# Mutating a nanobody against a Stenotrophomonas protein

The target was the sigma 54 modulation protein / S30EA ribosomal protein from Stenotrophomonas, possibly just one domain of it. The site consisted of one face of a helix and a neighbouring strand, and the binder was a 126-residue nanobody. None of these designs was made or tested, so all structures and outcomes are predictions.

Target sequence: MSTSRLPRIVGFDVPRLHQQVDATADEAITALLDQAPDEQWTGRFLQHCATLASQLSLAEVRVEGTRIAFHGSIADARALADAVIALVNRLNDQLMQEGNQLAGEE

Starting nanobody: QVQLVESGGGLVQAGGSLRLSCAVSGRTYSVVDMGWFRQAPGKEREFVATIRLSDGSTLYADSVKGRFTISRDTAKNMVFLQMNSLKIEDTALYYCAVMVYLRFGLSSRPEDYDYWGQGTQVTVSS

Here is the predicted structure of the unmutated complex.
């Protein structure tokens, strides 16, 4: 199907970019999407995030509307943002590939 | 919205076995973790076991390790609890619960779970 339903990252909200992050504080870095993802996208994204959990020191990831909130002891916001961008791009490529296969079979 | 229905409870003698099932319906793509909790009369709800659906990783309460096994059937949207070597103290109402967000550690805390079933009674007699 078309790529118009696949969300893209349009930015990040990092309100304390210049401040030192406390390892015990509830920190939130938010990825901003151009559209709200559907349920299948959300499930796949969260599954992929689970494979990164220990390396990014994240406590919680929640998808709500056009926002993905990352909470935890985030020591390197730039590294998290880069990893999230790469993850979303890879997920969207996989879904496009799957959609093209289904369209070809129709 | 997610709906949960437990089944498989009943009366069993100590040393016996039961297998509980939890069927999940509704917005099932959002379910990340599924767990079992239990509550005996006059006691607080107690963690039993949980499983991460994506990779099958599990966490068990110490009181059930080696006796209980949690498993999943993602094709049927079901989770099971195989309970072996049952003891009188295992008597309780058993609840299925699900988490629809990603917590990177598996959780034994009831407050971290979003949706709950009605429960199925397990009674272990001597």
């Amino acid at each position: 199907m078309s790529t118009s339903r696949l969300p893209r990252i349009v930015g990040f909200d990092v309100p304390r970019l210049h401040q030192q992050v406390d390892a015990t504080a509830d920190e939130a870095i938010t990825a901003l999407l151009d559209q709200a993802p559907d349920e299948q996208w959300t499930g796949r994204f969260l599954q992929h995030c689970a494979t990164l959990a220990s390396q990014l020191s994240l406590a919680e990831v929640r998808v709500e509307g056009t926002r993905i909130a990352f909470h935890g002891s985030i020591a390197d916001a730039r590294a998290l943002a880069d990893a999230v961008i790469a993850l979303v791009n890879r997920l969207n490529d996989q879904l496009m590939q799957e959609g093209n296969q289904l369209a070809g079979e129709e | 919205q997610v709906q949960l229905v437990e089944s498989g409870g009943g009366l069993v003698q100590a040393g016996g076995s039961l297998r509980l099932s939890c069927a999940v319906s509704g917005r099932t793509y959002s379910v990340v973790d599924m767990g079992w909790f239990r509550q005996a009369p006059g006691k607080e709800r107690e963690f039993v076991a949980t499983i991460r659906l994506s990779d099958g990783s599990t966490l068990y309460a110490d009181s059930v390790k080696g006796r209980f096994t949690i498993s999943r059937d993602t094709a049927k949207n079901m989770v099971f609890l195989q309970m072996n070597s049952l003891k009188i103290e295992d008597t309780a109402l058993y609840y299925c619960a699900v988490m629809v967000y990603l917590r990177f550690g598996l959780s034994s805390r009831p407050e971290d779970y979003d949706y709950w079933g009605q429960g199925t009674q397990v009674t272990v007699s001597s």

Numbering runs sequentially along each chain and follows no antibody scheme. At the start, the nanobody's first binding loop, CDR1, gathered around target Glu39: Arg27 formed a salt bridge with it, and the backbones of Thr28 and Tyr29 made hydrogen bonds to it. In CDR2, Ser54 rested against target Gln47. In CDR3, Tyr101, Leu102 and Phe104 lay along the target strand, with the latter two also reaching the helix.

Each round mutated the best design so far, called the parent, and was compared with it.

Round 1. Introducing S30K and S54H together brought a decline in predicted binding. Binder Ser30 had grazed target Glu39, and binder Ser54 had leaned on target Gln47. With both serines enlarged, the nanobody could not be placed reliably on the target. Crowding against the helix was plausible, but neither mutation could be blamed alone.

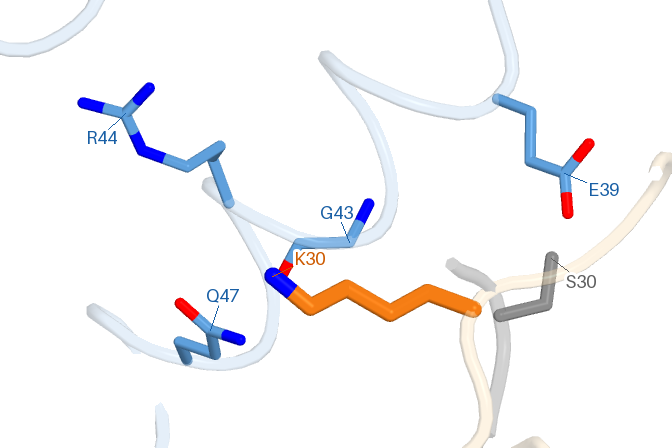
S30K overlaid on the parent's pose near target Glu39, Gly43, Arg44 and Gln47, with the old side chain gray, the new one orange and target residues blue. Here and below, any dashes link polar atoms that lie close in one sampled model; the text follows the consensus of the predictions, so the two can differ.

Round 2. For modelled binding, the pair V32I and R103L was harmful. Val32 in CDR1 had only brushed target Leu46, as Arg103 in CDR3 had brushed target Ala59 and Glu60. The variant had no dependable pose. Removing a positive charge near Glu60 may have hurt, though the larger isoleucine could also have been responsible.

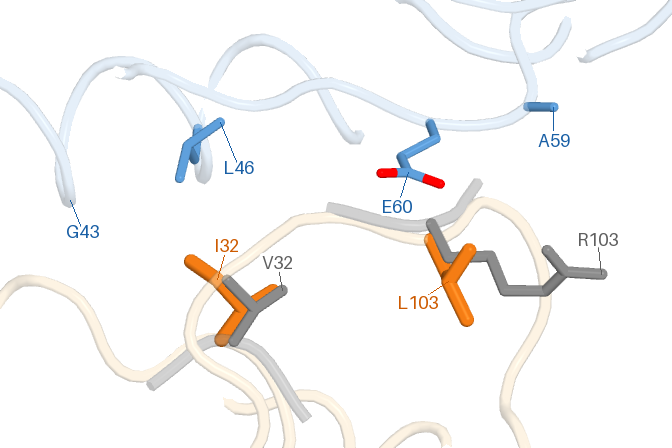
R103L and V32I with target Gly43, Leu46, Ala59 and Glu60.

Round 3. Next to the parent, the variant carrying Y101S and F104A was predicted to bind worse. Binder Tyr101 had covered target Glu60 and Arg62, while Phe104 had spanned the target's helix and strand. Removing both rings stripped considerable surface from CDR3, which may explain why no convincing complex emerged. Their separate costs were unknown.

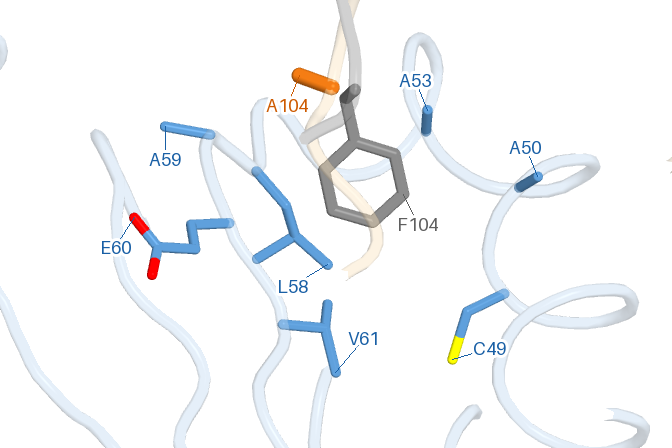
F104A overlaid on the parent's pose, with target Cys49, Ala50, Ala53 and Leu58 through Val61.

Round 4. S54A in the binder was expected to lower affinity. The CDR2 serine had sat against target Gln47, and the alanine variant's position was uncertain. Alanine lacks only the hydroxyl, so a polar group may have suited the glutamine's amide, although no hydrogen bond had been identified there.

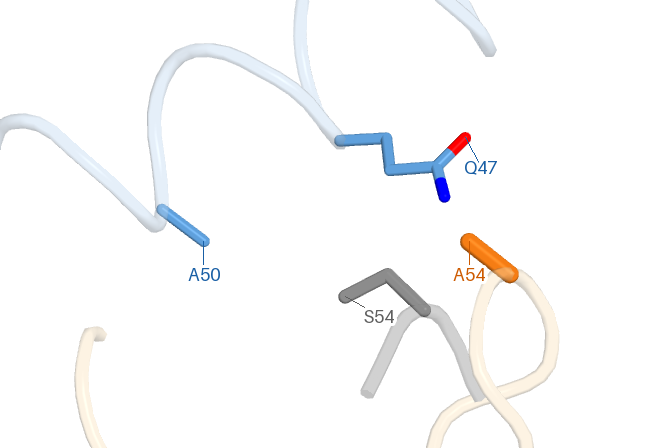
S54A beside target Gln47 and Ala50.

Round 5. With L102N, predicted affinity was compromised. Binder Leu102 had nestled against target Cys49, Ala50 and Val61, its backbone hydrogen-bonded to that of Val61. Asparagine is similar in size but polar, probably a poor match for this greasy patch, and the variant found no clear binding arrangement.

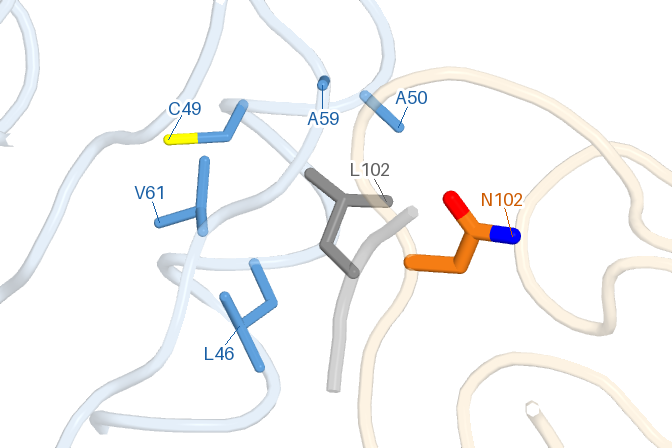
L102N overlaid on the parent's pose near target Leu46, Cys49, Ala50 and Val61.

Round 6. When S30D was applied, computed binding went down. The CDR1 serine's light contact with target Glu39 gave way to an unresolved interface. Aspartate would have put one negative charge near another, making repulsion a possible cause.

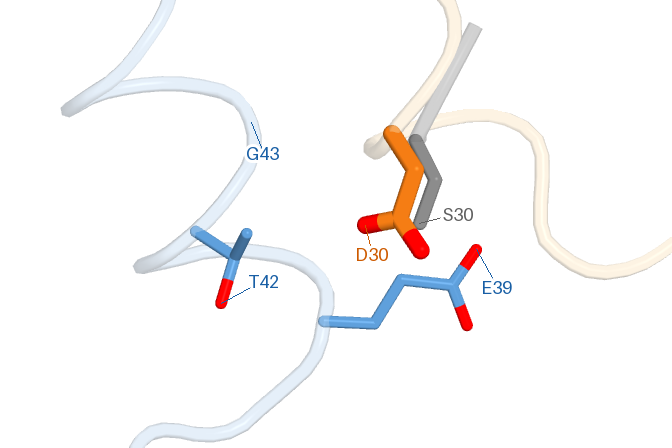
S30D with target Glu39, Thr42 and Gly43.

Round 7. Introducing S30N produced a drop in predicted binding. Asparagine resembles aspartate without the charge, yet it too left the nanobody without a trustworthy pose. Repulsion from target Glu39 therefore seemed an incomplete explanation, and the size or shape of the side chain probably mattered.

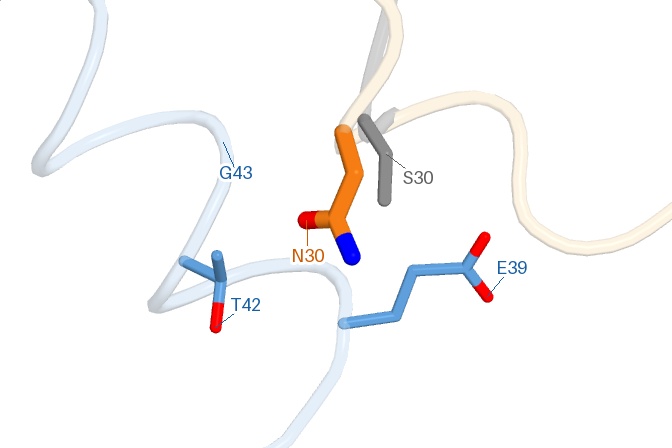
S30N near target Glu39, Thr42 and Gly43.

Round 8. For predicted binding, L102S was detrimental. Serine is too short and polar to reproduce the leucine's fit against target Cys49, Ala50 and Val61, and no reliable complex was obtained. Together with the asparagine result, this suggested that the patch needed a hydrophobic partner.

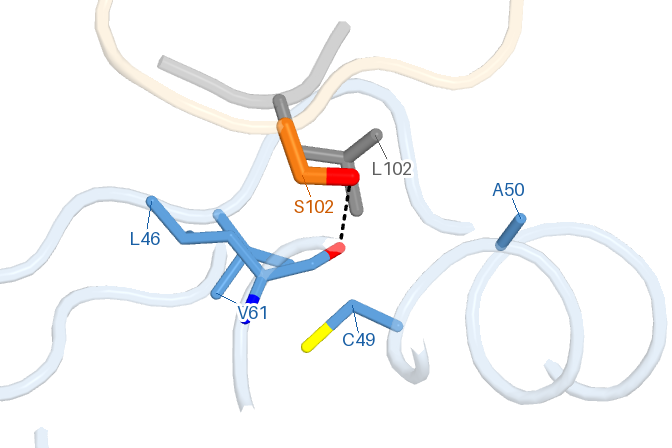
L102S facing target Leu46, Cys49, Ala50 and Val61.

Round 9. Compared with the parent, the F104W variant was modelled to bind worse. Binder Phe104 had fitted between the target helix, at Cys49, Ala50 and Ala53, and the stretch from Leu58 to Val61. The variant could not be positioned with confidence, perhaps because tryptophan's double ring was too bulky for that space.

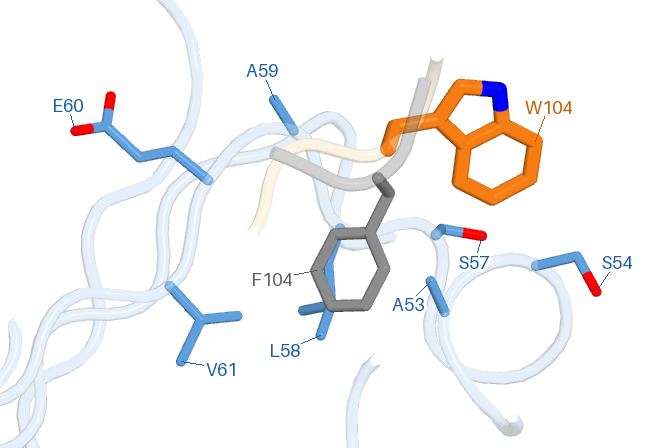
F104W among target Ala53, Ser54 and Ser57 through Val61.

Round 10. Y29Q was expected to leave affinity about the same. Like the tyrosine, binder Gln29 lay against target Glu39 and Gln40 and kept its backbone hydrogen bond to Glu39. It added a hydrogen bond to the backbone of Gln40, with no evident net benefit. The ring appeared dispensable, and the starting design remained the parent.

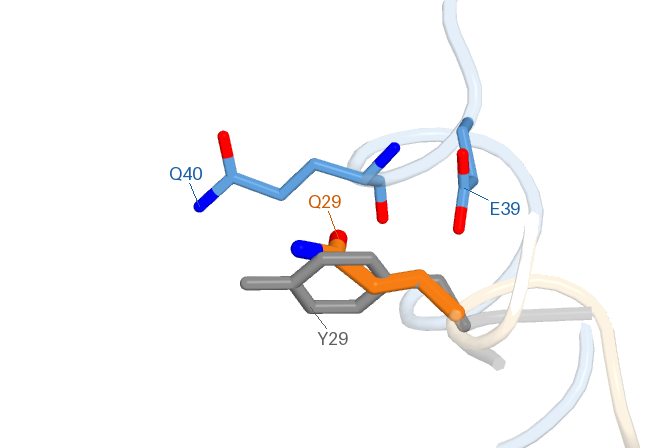
Y29Q against target Glu39 and Gln40.

Round 11. Once S30E was applied, predicted binding fell. Where binder Ser30 had skimmed target Glu39, glutamate brought both extra length and a like charge, and the pose became uncertain. This fitted the idea that longer side chains were poorly accommodated here.

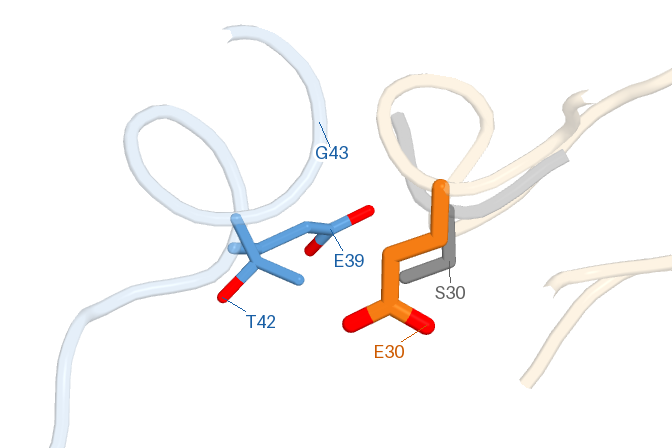
S30E alongside target Glu39, Thr42 and Gly43.

Round 12. Introducing Y29L gave an improvement in predicted binding. Binder Leu29 kept the tyrosine's contacts with target Glu39 and Gln40, including the backbone hydrogen bond, so the contacts alone did not explain the gain. A compact aliphatic group may have fitted better against the carbon portions of those side chains. This variant became the parent.

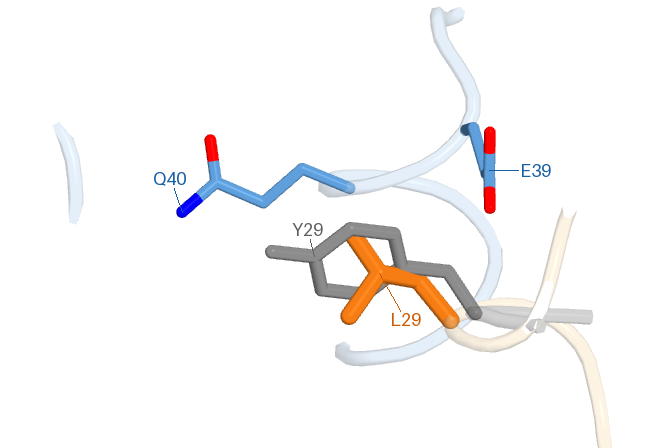
Y29L against target Glu39 and Gln40.

Round 13. For modelled binding, V100T was of little consequence. Valine and threonine have nearly the same shape, and both made only glancing contact with target Leu46 from CDR3. Added polarity apparently mattered little at such a marginal contact, and the parent kept Val100.

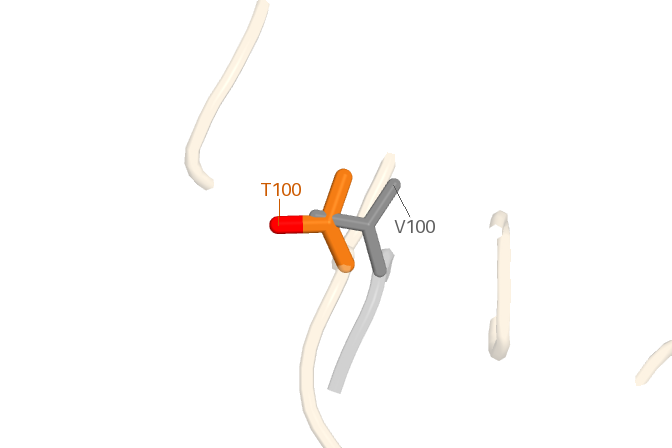
V100T, with no target residue close enough to be drawn.

Round 14. Next to the parent, the F104V variant was predicted to bind far better. Binder Val104 kept the backbone hydrogen bond with target Ala59 and still pressed against Ala53 and Ala59, while giving up the ring's other contacts. Touching more residues had evidently been no advantage. Valine is small and favors an extended backbone, so it may have let CDR3 settle more comfortably along the strand. F104V joined Y29L in the parent.

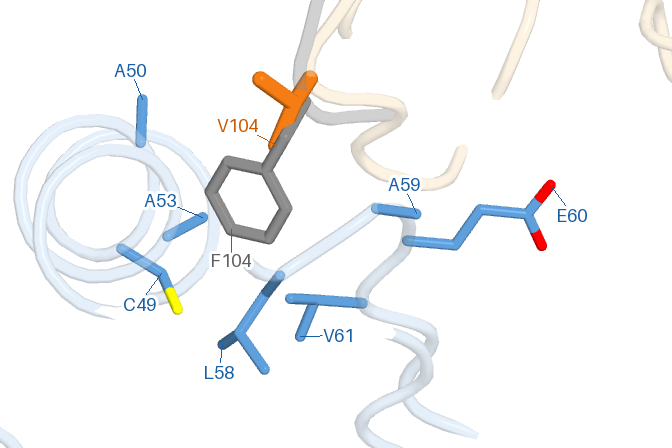
F104V with target Cys49, Ala50, Ala53 and Leu58 through Val61.

Round 15. S30T and M34V together were expected to raise affinity. In this parent, Ser30 had only brushed target Glu39, Thr42, Gly43 and Leu46, whereas Thr30 sat firmly against Glu39 and Thr42. Its extra methyl group may have filled a gap without lengthening the side chain. Binder position 34 had no consistent target contact before or after, but could have influenced the loop from within, so the credit belonged to the pair. Both were carried forward.

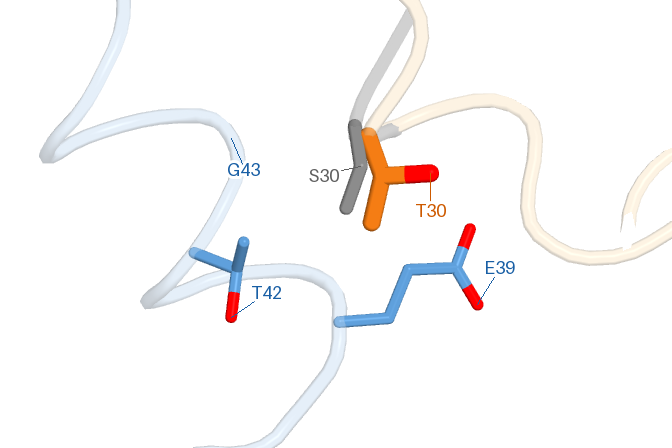
S30T beside target Glu39, Thr42 and Gly43.

Round 16. With G26Y, predicted affinity was severely compromised. Gly26 in CDR1 had made slight contact with target Glu39, and the tyrosine made no lasting contact at all. That small loss hardly explained so large a decline. Glycine allows backbone angles that other residues resist, and the loop may have depended on them.

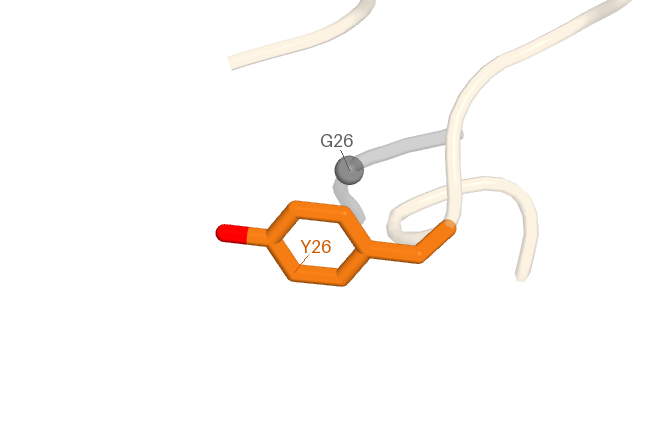
G26Y, with no target residue near enough to be shown.

Round 17. When D114F was applied, computed binding went down sharply. In the parent, Asp114 of CDR3 formed a salt bridge with target Arg62. Phenylalanine cannot supply the negative charge, and the variant had no credible pose, suggesting that this pairing helped anchor the loop to the strand.

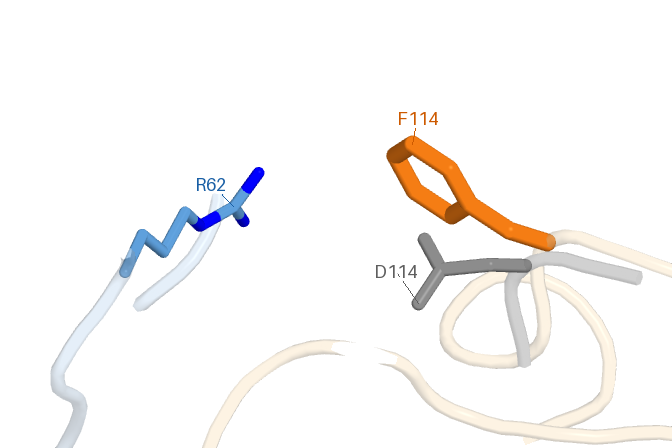
D114F beside target Arg62.

Round 18. Introducing L102D led to a steep decline in predicted binding. The leucine's fit against target Cys49, Ala50 and Val61 was replaced by no well-defined interface. Burying a charge against nonpolar groups is costly, which offered a likely reason consistent with the earlier polar replacements.

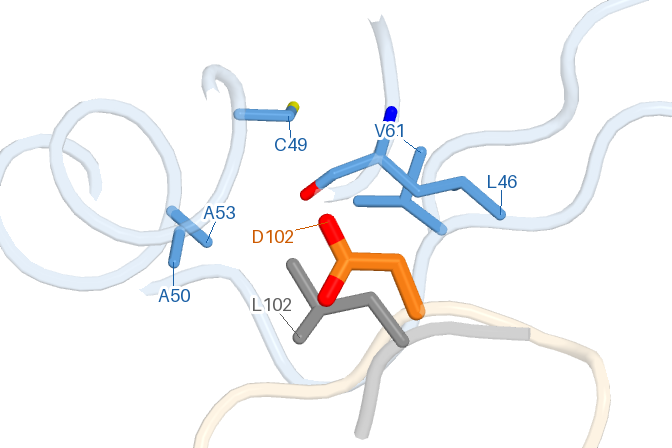
L102D overlaid on the parent's pose near target Cys49, Ala50, Ala53 and Val61.

Round 19. For predicted binding, G26D with V104I was very harmful. Binder Ile104 kept the valine's contacts and added target Leu58, while binder Asp26 lost the glycine's faint contact with target Glu39. Nearby in CDR1, Arg27 and Leu29 no longer packed against Glu39, and Leu29 lost its backbone hydrogen bond to it. These losses, along with round 16, hinted that replacing glycine disturbed the loop, but a cost from isoleucine could not be excluded. Neither mutation was kept.

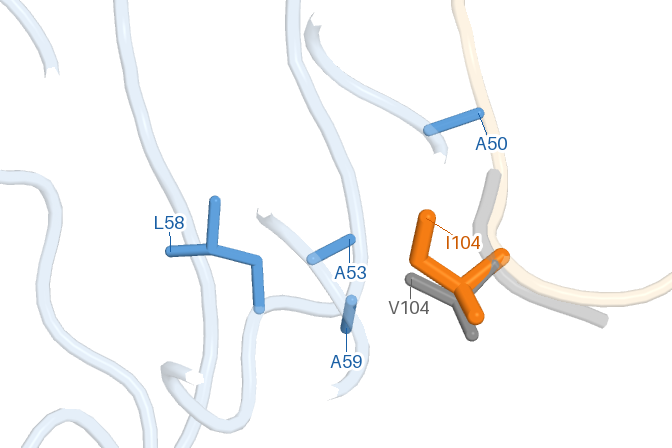
V104I with target Ala50, Ala53, Leu58 and Ala59.

The best design overall came from round 15 and carried Y29L, S30T, M34V and F104V. It was predicted to bind far better than the starting nanobody, and its interface was modelled with confidence.

Final nanobody: QVQLVESGGGLVQAGGSLRLSCAVSGRTLTVVDVGWFRQAPGKEREFVATIRLSDGSTLYADSVKGRFTISRDTAKNMVFLQMNSLKIEDTALYYCAVMVYLRVGLSSRPEDYDYWGQGTQVTVSS

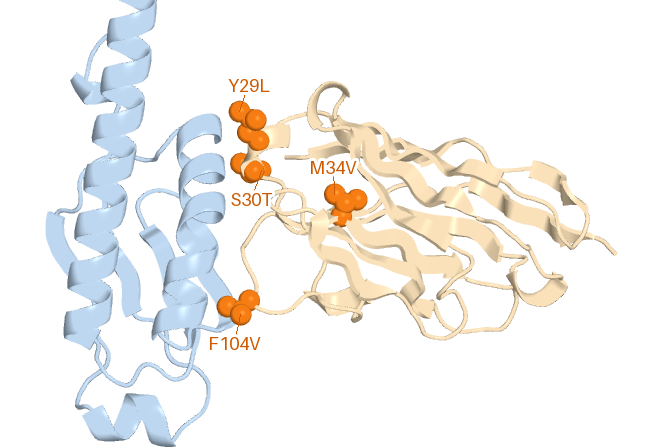
The whole final complex, with the target pale blue, the binder pale orange and side chains that differ from the start as orange spheres.

Along the target strand, the predictions favored a CDR3 that paired backbone to backbone, through binder Leu102 with target Val61 and binder Val104 with target Ala59. Position 102 called for a hydrophobic side chain, and position 104 did best with compact valine. Charged target residues flanked this core: Arg62 was best met by a negative charge at binder position 114, while binder Tyr101 and Arg103 lay against Glu60, though neither was mutated alone.

Along the helix, the predictions favored a CDR1 that held target Glu39 through Arg27 and the backbones of residues 28 and 29. That loop did best with glycine at 26, leucine at 29 and threonine at 30, the last tried only together with valine at 34. Binder Val32 covered target Leu46, and a small polar serine at binder position 54 suited target Gln47. The changes to avoid in the binder, by these predictions, were polar residues at 102, large rings at 104, longer side chains at 30, and loss of Gly26, the Ser54 hydroxyl or the Asp114 charge.